The target is an IrrE N-terminal-like domain-containing protein from Limosilactobacillus, possibly a single domain of it: MDVHNIVKQLNISVHYIDMEKPGYATISADKQLKFVFVSNRYPARVQKVTLIHELEHIAKQSGQTALYNATVSARLKMESEINRCVVYELVDDYIKHTGIEPENINYVDFMQLNYISSDYELVVKKTIKNYK

The starting binder is a nanobody: QVQLQESGGGLVQAGGSLRLSCAASGTLSGLNLMGWYRQAPGKERELVASIFTTGRLNYADSVKGRFTISRDNAKNTVYLQMNSLKPEDTAVYYCAVVQRRTGPTPGYYKYWGQGTQVTVSS

Modelled complex:
Amino acid sequence: MDVHNIVKQLNISVHYIDMEKPGYATISADKQLKFVFVSNRYPARVQKVTLIHELEHIAKQSGQTALYNATVSARLKMESEINRCVVYELVDDYIKHTGIEPENINYVDFMQLNYISSDYELVVKKTIKNYK
Amino acid sequence: QVQLQESGGGLVQAGGSLRLSCAASGTLSGLNLMGWYRQAPGKERELVASIFTTGRLNYADSVKGRFTISRDNAKNTVYLQMNSLKPEDTAVYYCAVVQRRTGPTPGYYKYWGQGTQVTVSS
Repeated sequence: MDVHNIVKQLNISVHYIDMEKPGYATISADKQLKFVFVSNRYPARVQKVTLIHELEHIAKQSGQTALYNATVSARLKMESEINRCVVYELVDDYIKHTGIEPENINYVDFMQLNYISSDYELVVKKTIKNYK
Repeated sequence: QVQLQESGGGLVQAGGSLRLSCAASGTLSGLNLMGWYRQAPGKERELVASIFTTGRLNYADSVKGRFTISRDNAKNTVYLQMNSLKPEDTAVYYCAVVQRRTGPTPGYYKYWGQGTQVTVSS
């Protein structure tokens, strides 16, 4: 189940507005009206993370277990995709600043210099290997 | 701030040797990369050799077996021993330090020396 379908099934109105907070959700007292506000001041990646986190809060409060589990699954998938993108950007920056050819990058040195947790070792190794 | 001072460049005949030195002063992180980059006229600056504080080495393919990089972490000094020099090694050689930026903004600081000319005659 994707984010669009979660928004639809929770009957949520999503609004992108100019505000300092990354996101905000509100639910009417009768639970008929649900709003999520996402700040447009942040990069698209931050906006997507903000939206799914607000949807998860609403889904948890809804008491609909299947919909809540689907929302958690969508969040975990989105976070995994975002982590791959972040690692790619870090690898790209590393190459630009060091001048080391991609085939010569030592993943341990890269991870240590960037303070990357060992939990991401496989993502890092794959990203370096596939760098174009 | 990090300040870099290169020395050891000059004119040498093909087949000869030179040793470059670069001393870094200022605020260096405990984990950093020091290295040598070169720029020939009309070409982009390229990595020649680099060495992490951990001792891990990287060499450009064009210099493997001829150049040796080393560092003295206590002195924050990096050395490049250049043997079997060729006319195509002629360039301005720059020392550089790359280290992780501290604070909330991600990124790297890269500091450059002023460069030292290496000229290899036929």

The site to watch is a largely helical stretch of the target from Val86 to Tyr115, with Gly99, Ile100 and Tyr115 in loops. All structures and effects described here are computed, and none is measured.

Residues are numbered sequentially along each chain, without an antibody numbering scheme. Substitutions are always in the binder, and the residues they touch belong to the target. Each mutant is built on and compared with the baseline, the best design so far. The starting nanobody has no reliable placement on the target, so its contacts are unknown.

## Mutant 1: L31Q and R56K

What happens when Leu31 in CDR1 becomes polar glutamine and Arg56 in CDR2 becomes lysine?

Prediction: The mutant is expected to bind worse and is dropped. Its placement is also uncertain, so no contact explains the result.

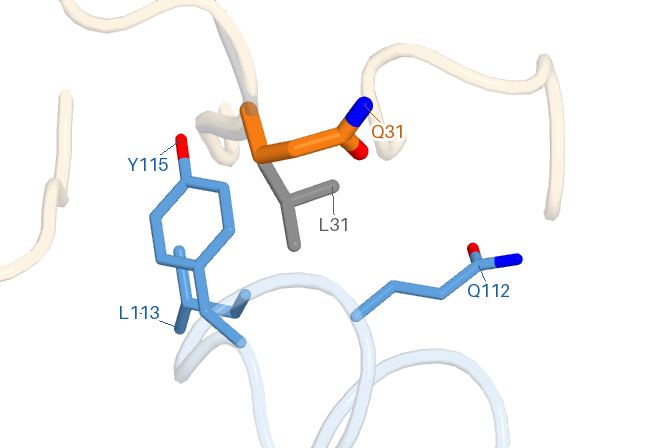
L31Q near target Gln112, Leu113 and Tyr115, with the old binder laid onto the new pose; close-ups show old side chains in gray, new ones in orange and target residues in blue. In every panel, a dashed line is a polar contact in that particular model; the text follows the consensus of the predictions, so the two can differ.

## Mutant 2: L33T and F52R

How does the binder fare if two hydrophobic residues, Leu33 in CDR1 and Phe52 in CDR2, become threonine and arginine?

Prediction: Computed binding goes down, and the baseline stays. Losing nonpolar surface may matter, but there is no dependable pose to check.

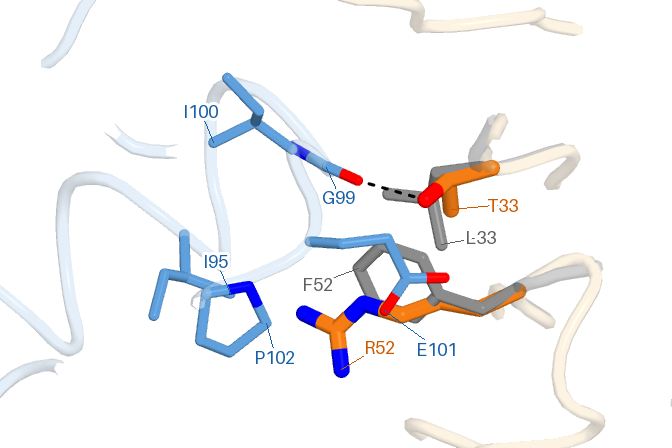
F52R and L33T near target Ile95, Gly99, Ile100, Glu101 and Pro102, with the old binder superimposed on the new pose.

## Mutant 3: N58E and Y108F

What about adding a negative charge at CDR2 position 58 while removing the hydroxyl of Tyr108 in CDR3?

Prediction: The pair is predicted to be harmful and is discarded. The pose remains unresolved, and the two effects cannot be separated.

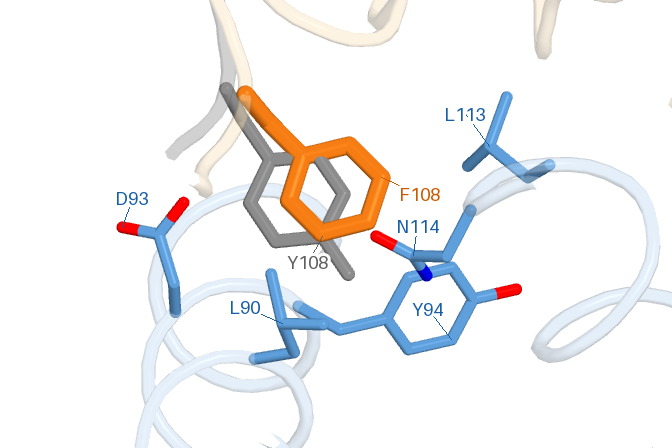
Y108F near target Leu90, Asp93, Tyr94, Leu113 and Asn114, with the old binder superimposed on the new pose.

## Mutant 4: L33P and N58R

What follows from a rigid proline in place of Leu33 and a positive charge in place of Asn58?

Prediction: This mutant is predicted to bind more weakly and is set aside. Proline may constrain CDR1 awkwardly, though the uncertain pose makes that a guess.

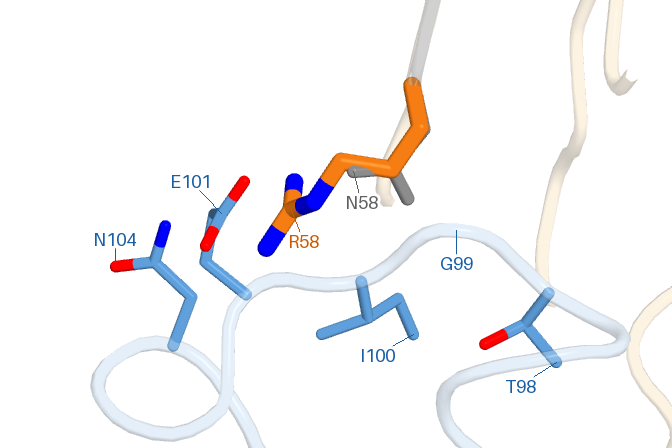
N58R near target Thr98, Gly99, Ile100, Glu101 and Asn104, with the old binder superimposed on the new pose.

## Mutant 5: L33P and R56Y

How does the same proline do alongside an aromatic replacement for Arg56?

Prediction: Computed binding again goes down, without a clear pose, so the baseline stands. Both proline mutants carry a second substitution, so proline alone cannot be blamed.

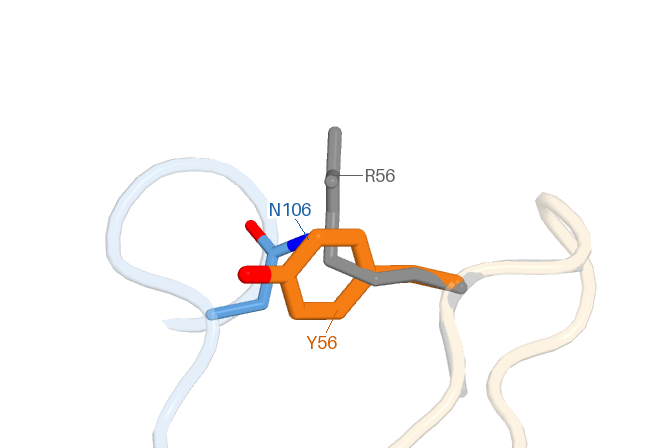
R56Y near target Asn106, with the old binder superimposed on the new pose.

## Mutant 6: S50N

What happens when Ser50 in CDR2 becomes asparagine, a longer polar residue?

Prediction: S50N is predicted to stabilize the complex and joins the baseline. A credible pose now appears, with Asn50 hydrogen bonding to the backbone of target Thr98. The amide probably reaches a partner that is too distant for serine.

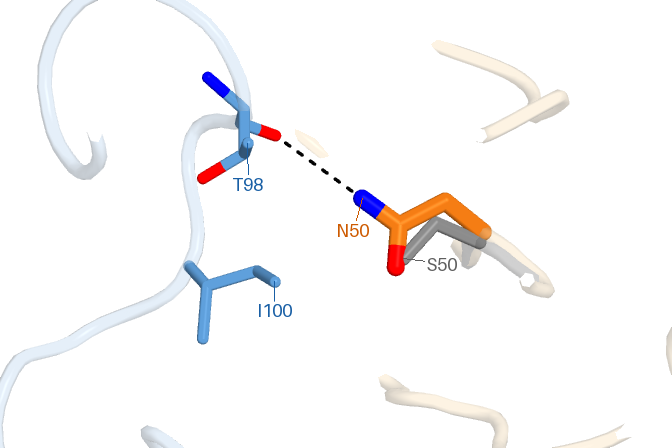
S50N near target Thr98 and Ile100, with the old binder superimposed on the new pose.

## Mutant 7: N58S and Y108F

Binder Asn58 rests against target Ile100. Tyr108 packs against Asp93, Tyr94, His97 and Leu113 and hydrogen bonds to Asn114. What if they become serine and phenylalanine?

Prediction: The mutant is predicted to bind much worse and is rejected. The pose becomes unreliable again. Both substitutions trim residues that touch the target, and either could be responsible.

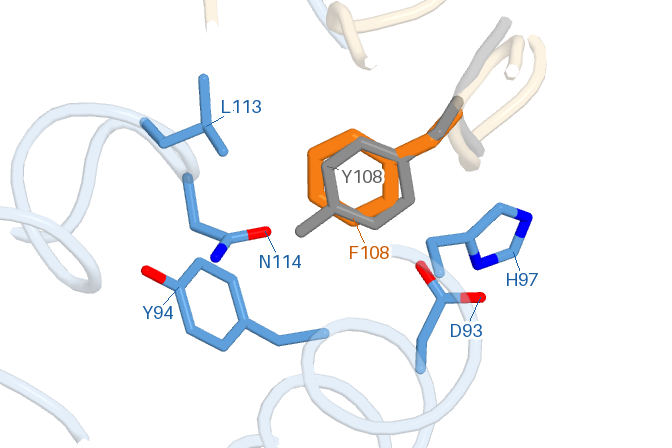
Y108F beside target Asp93, Tyr94, His97, Leu113 and Asn114.

## Mutant 8: L33M

Binder Leu33 packs against target Thr98. What does methionine, also hydrophobic but unbranched, do here?

Prediction: Computed binding goes down sharply, so leucine stays. The binder no longer has a well-defined placement. Perhaps the interface at this stage is too marginal to absorb even a conservative change.

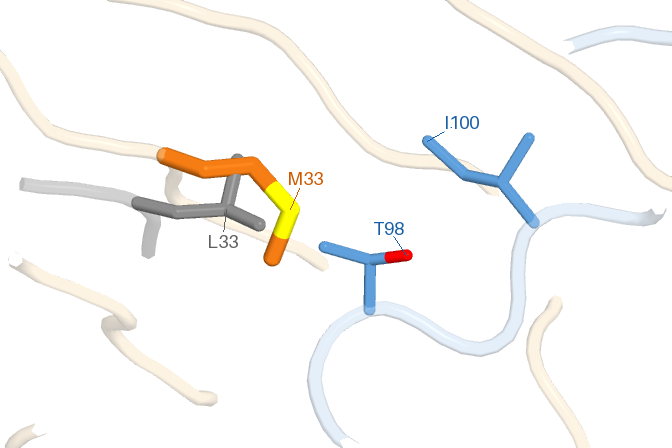
L33M beside target Thr98 and Ile100.

## Mutant 9: L31I

Binder Leu31 lies against target Gln112 and Leu113. What comes of moving its branch closer to the backbone?

Prediction: L31I is predicted to be helpful and is carried forward. Ile31 keeps both contacts and adds packing against Tyr115, to which the backbones of binder Gly30 and Ile31 now hydrogen bond. Binder Phe52 gains Leu113, and Arg100 gains Leu90.

CDR3 gives up contacts with target Asn40 and Arg41, and binder Arg100 moves away from the like-charged target Arg45. Isoleucine seems to seat CDR1 better, with adjustments across the interface.

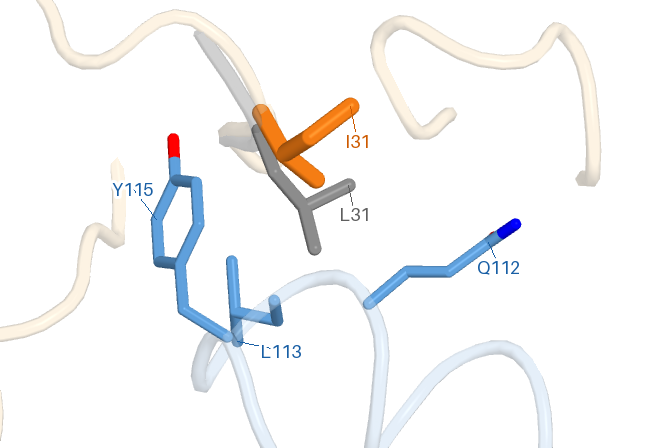
L31I near target Gln112, Leu113 and Tyr115, with the old binder superimposed on the new pose.

## Mutant 10: R56S and Y108L

Binder Arg56 touches target Asn106 and forms a salt bridge with Asp109. Tyr108 now packs against Leu90, Asp93, Tyr94, His97, Leu113 and Asn114, hydrogen bonding to Asn114 and the Leu90 backbone. What happens when both residues shrink?

Prediction: The mutant is predicted to bind more tightly and becomes the baseline. Ser56 hydrogen bonds to Asp109. Leu108 packs against Tyr94, His97, Leu113 and Asn114, and its backbone bonds to His97.

The gain comes despite losing the salt bridge, binder Gly30's bond to Tyr115, and binder Arg100's contacts with Leu90 and Asn114. Leucine may fit between the helices more comfortably, but neither substitution is tested alone.

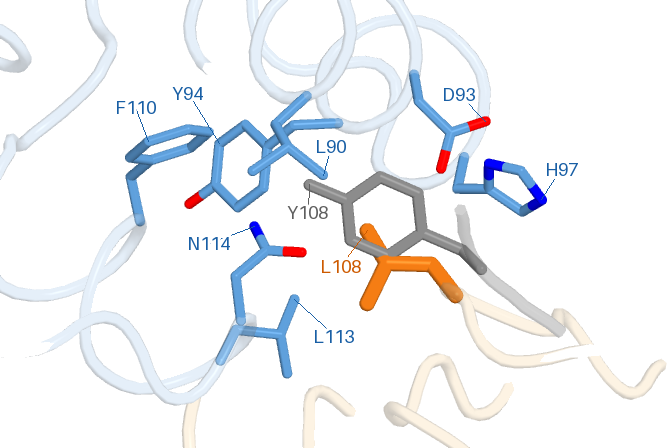
Y108L among target Leu90, Asp93, Tyr94, His97, Phe110, Leu113 and Asn114.

## Mutant 11: F52L

Binder Phe52 covers target Tyr94, Ile100, Asp109 and Leu113. How does a smaller, nonaromatic leucine compare?

Prediction: Computed binding is about the same, and phenylalanine stays. Leu52 reaches only Asp109 and Leu113. New contacts may compensate: binder Leu33 meets Leu113, Gly30 bonds to Tyr115, and Arg100 bonds to Asn114.

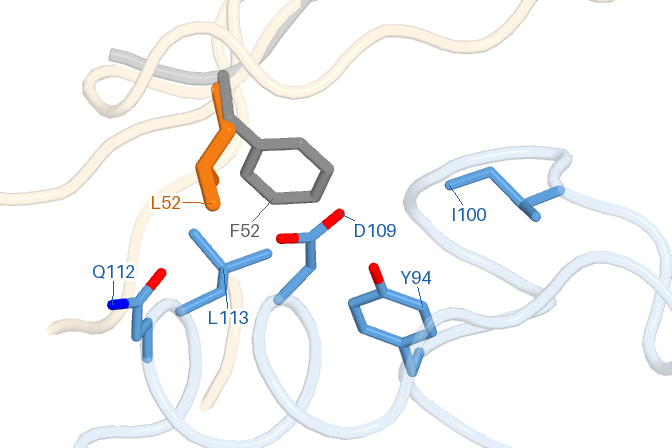
F52L beside target Tyr94, Ile100, Asp109, Gln112 and Leu113.

## Mutant 12: L33M

Binder Leu33 still sits against target Thr98. What does methionine do on the present baseline?

Prediction: This time L33M is predicted to be harmless, though it offers no gain and is not kept. Met33 preserves the Thr98 contact. The substitutions adopted since mutant 8 may have made the interface more tolerant, so an effect can depend on its background.

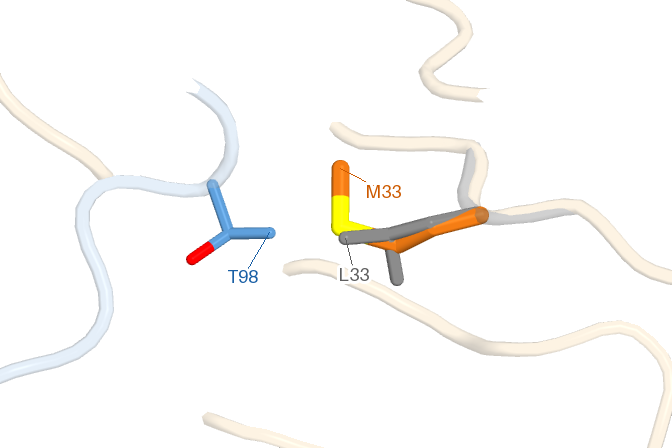
L33M beside target Thr98.

## Mutant 13: T53S

Thr53 in CDR2 makes no consistent contact with the target. Does removing its methyl group matter?

Prediction: Computed binding hardly moves, and the baseline is unchanged. Ser53 has no regular partner either, which probably explains the indifference.

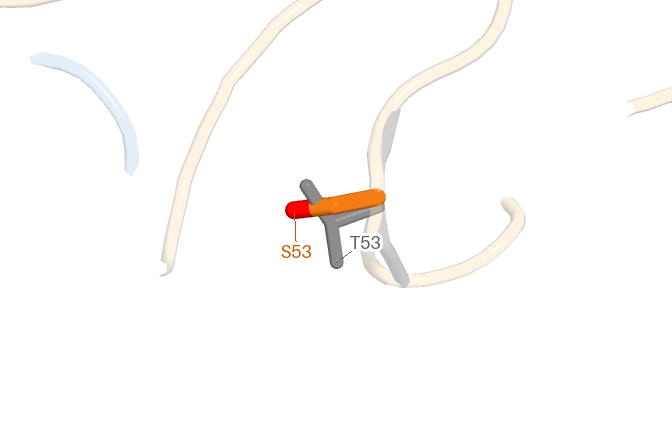
T53S, with no target residue near enough to draw.

## Mutant 14: K110R

Lys110 in CDR3 leans on target His97 and hydrogen bonds to its backbone. What does arginine, with more hydrogen bond donors, change?

Prediction: The mutant is predicted to bind about as well, so lysine remains. Arg110 keeps those contacts and adds a bond to the Lys96 backbone. That bond may do little more than replace one to water.

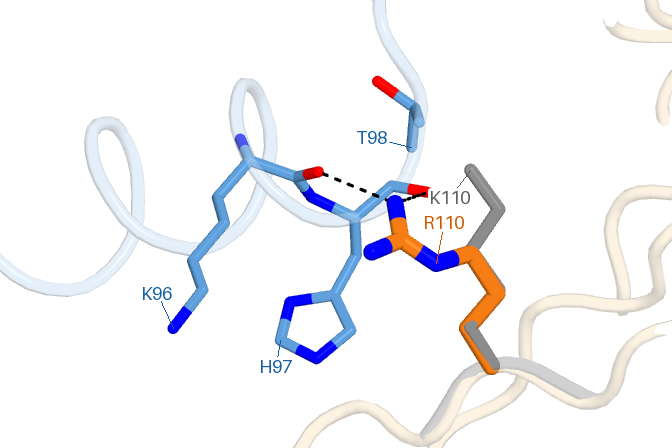
K110R beside target Lys96, His97 and Thr98.

## Mutant 15: S29M and P106L

Ser29 in CDR1 only grazes target Tyr115, and Pro106 in CDR3 has no lasting contact. What if both become larger hydrophobic residues?

Prediction: Computed binding goes up, and both substitutions enter the baseline. Met29 packs against Tyr115, while Leu106 brushes Val86 and Leu90. Binder Gly30 regains its bond to Tyr115, Leu33 reaches Leu113, and Arg100 bonds to the Asn114 backbone.

Methionine against an aromatic ring is a plausible source of the gain, although replacing the proline could also contribute.

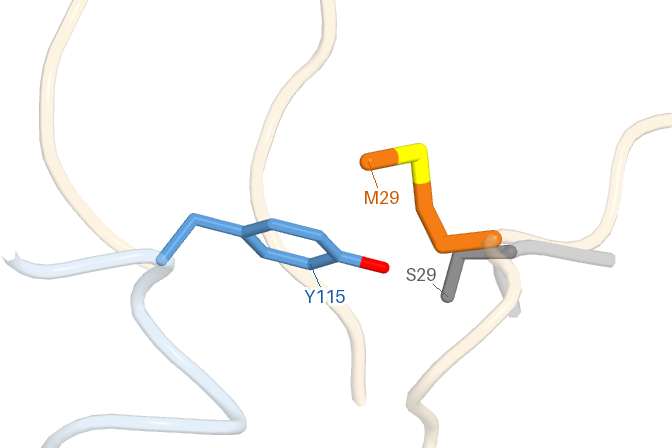
S29M beside target Tyr115.

## Mutant 16: L108P

Binder Leu108 packs against target Tyr94, His97, Leu113 and Asn114, and its backbone now bonds to Asp93 and His97. How does proline fare here?

Prediction: L108P is predicted to destabilize the complex severely and is discarded. Pro108 retains only the backbone bond to His97, probably because it lacks both leucine's reach and a backbone NH.

Binder Gly30 and Ile31 also lose hold of Tyr115. New contacts from binder Arg100 to Leu113 and Asn114, and from Thr102 to Arg41, apparently do not compensate.

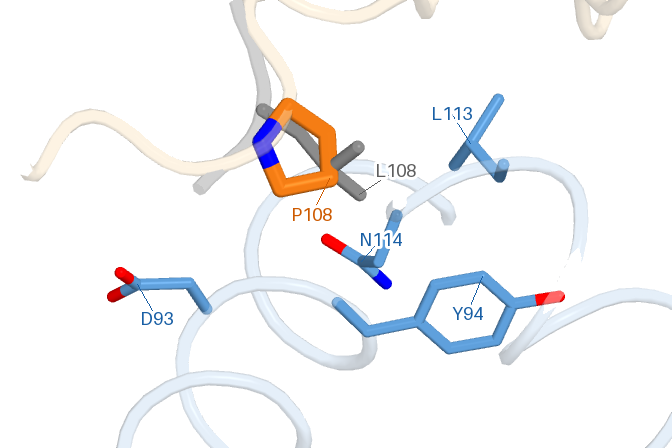
L108P near target Asp93, Tyr94, Leu113 and Asn114, with the old binder superimposed on the new pose.

## Mutant 17: G107R and L108Y

Binder Gly107 lightly touches target Leu90, Asp93 and Asn114, next to Leu108 and its packing and backbone bonds. What if glycine becomes arginine and position 108 returns to tyrosine?

Prediction: The mutant is predicted to bind far more weakly, and the baseline holds. Arg107 finds no steady partner. Tyr108 packs against Asp93, Tyr94, His97 and Leu113 but lacks leucine's backbone bonds.

Binder residues 29 to 31 lose contacts with Tyr115, while Arg100 gains some with Leu113, Asn114 and Tyr115. The added bulk may shift the binder. Tyrosine is present in earlier baselines, so arginine is a suspect, but it is not isolated.

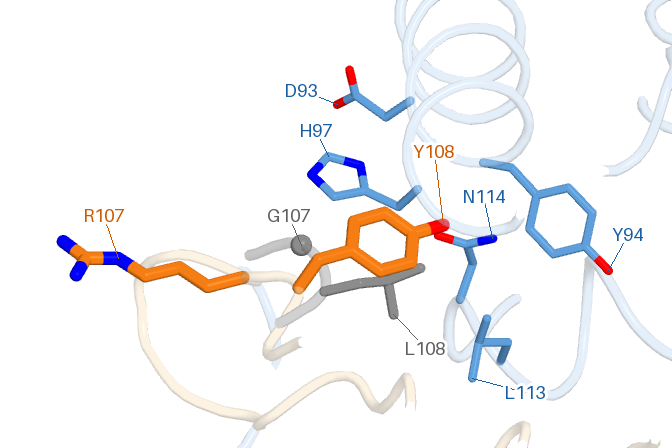
G107R and L108Y near target Asp93, Tyr94, His97, Leu113 and Asn114, with the old binder superimposed on the new pose.

## Mutant 18: T54H

Thr54 in CDR2 just skims target Asp109 and Gln112. What does a larger polar histidine do?

Prediction: Computed binding is essentially unchanged, and threonine stays. His54 hydrogen bonds to both residues and packs against Gln112. The cost of shedding water from these polar groups may cancel the benefit.

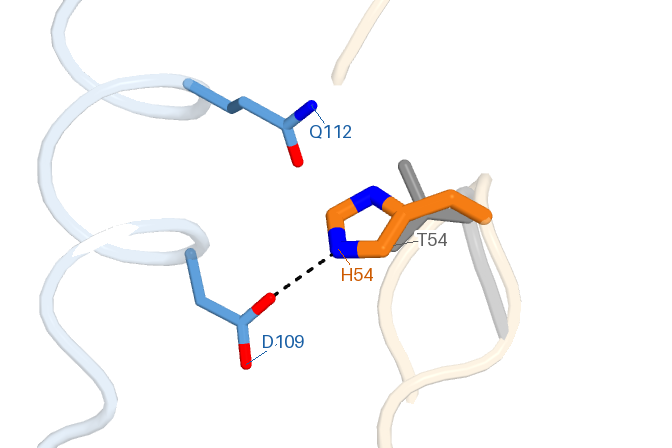
T54H beside target Asp109 and Gln112.

## What the target wants

The best design is mutant 15, carrying S29M, L31I, S50N, R56S, P106L and Y108L. It is predicted to bind far better than the starting nanobody, with a confidently modelled interface.

Its sequence is: QVQLQESGGGLVQAGGSLRLSCAASGTLMGINLMGWYRQAPGKERELVANIFTTGSLNYADSVKGRFTISRDNAKNTVYLQMNSLKPEDTAVYYCAVVQRRTGPTLGLYKYWGQGTQVTVSS

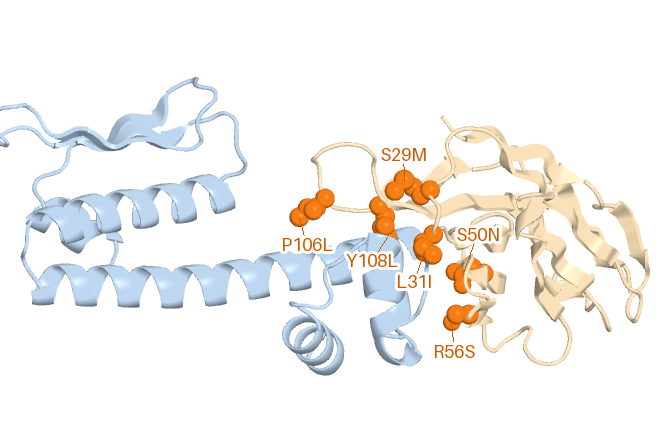
The final complex, with the target in pale blue, the binder in pale orange and side chains that differ from the start as orange spheres.

The predictions favor hydrophobic cover over target Tyr94, His97, Leu113 and Tyr115. Binder Leu108 supplies much of it and adds backbone hydrogen bonds. Phe52 packs against Tyr94, Ile100 and Leu113, though leucine is tolerated there. In CDR1, Met29 and the branched Ile31 lie against Tyr115, supported by backbone bonds from Gly30 and Ile31.

Around target Thr98, the predictions favor an amide at binder position 50 that can reach the backbone. Framework Tyr37 also bonds there, while Leu33 packs against Thr98, and Leu47 and Asn58 against target Ile100. Binder Lys110 and Arg100 bond to the backbones of His97 and Asn114. A small polar residue at position 56 appears sufficient for target Asp109.

The predictions argue against proline at binder position 108, the bulky Arg107 and Tyr108 pairing, and combining Ser58 with Phe108. Extra hydrogen bonds from positions 54 and 110 bring no computed gain, so the models favor preserving close packing and the backbone bonds beside it over simply adding polar contacts.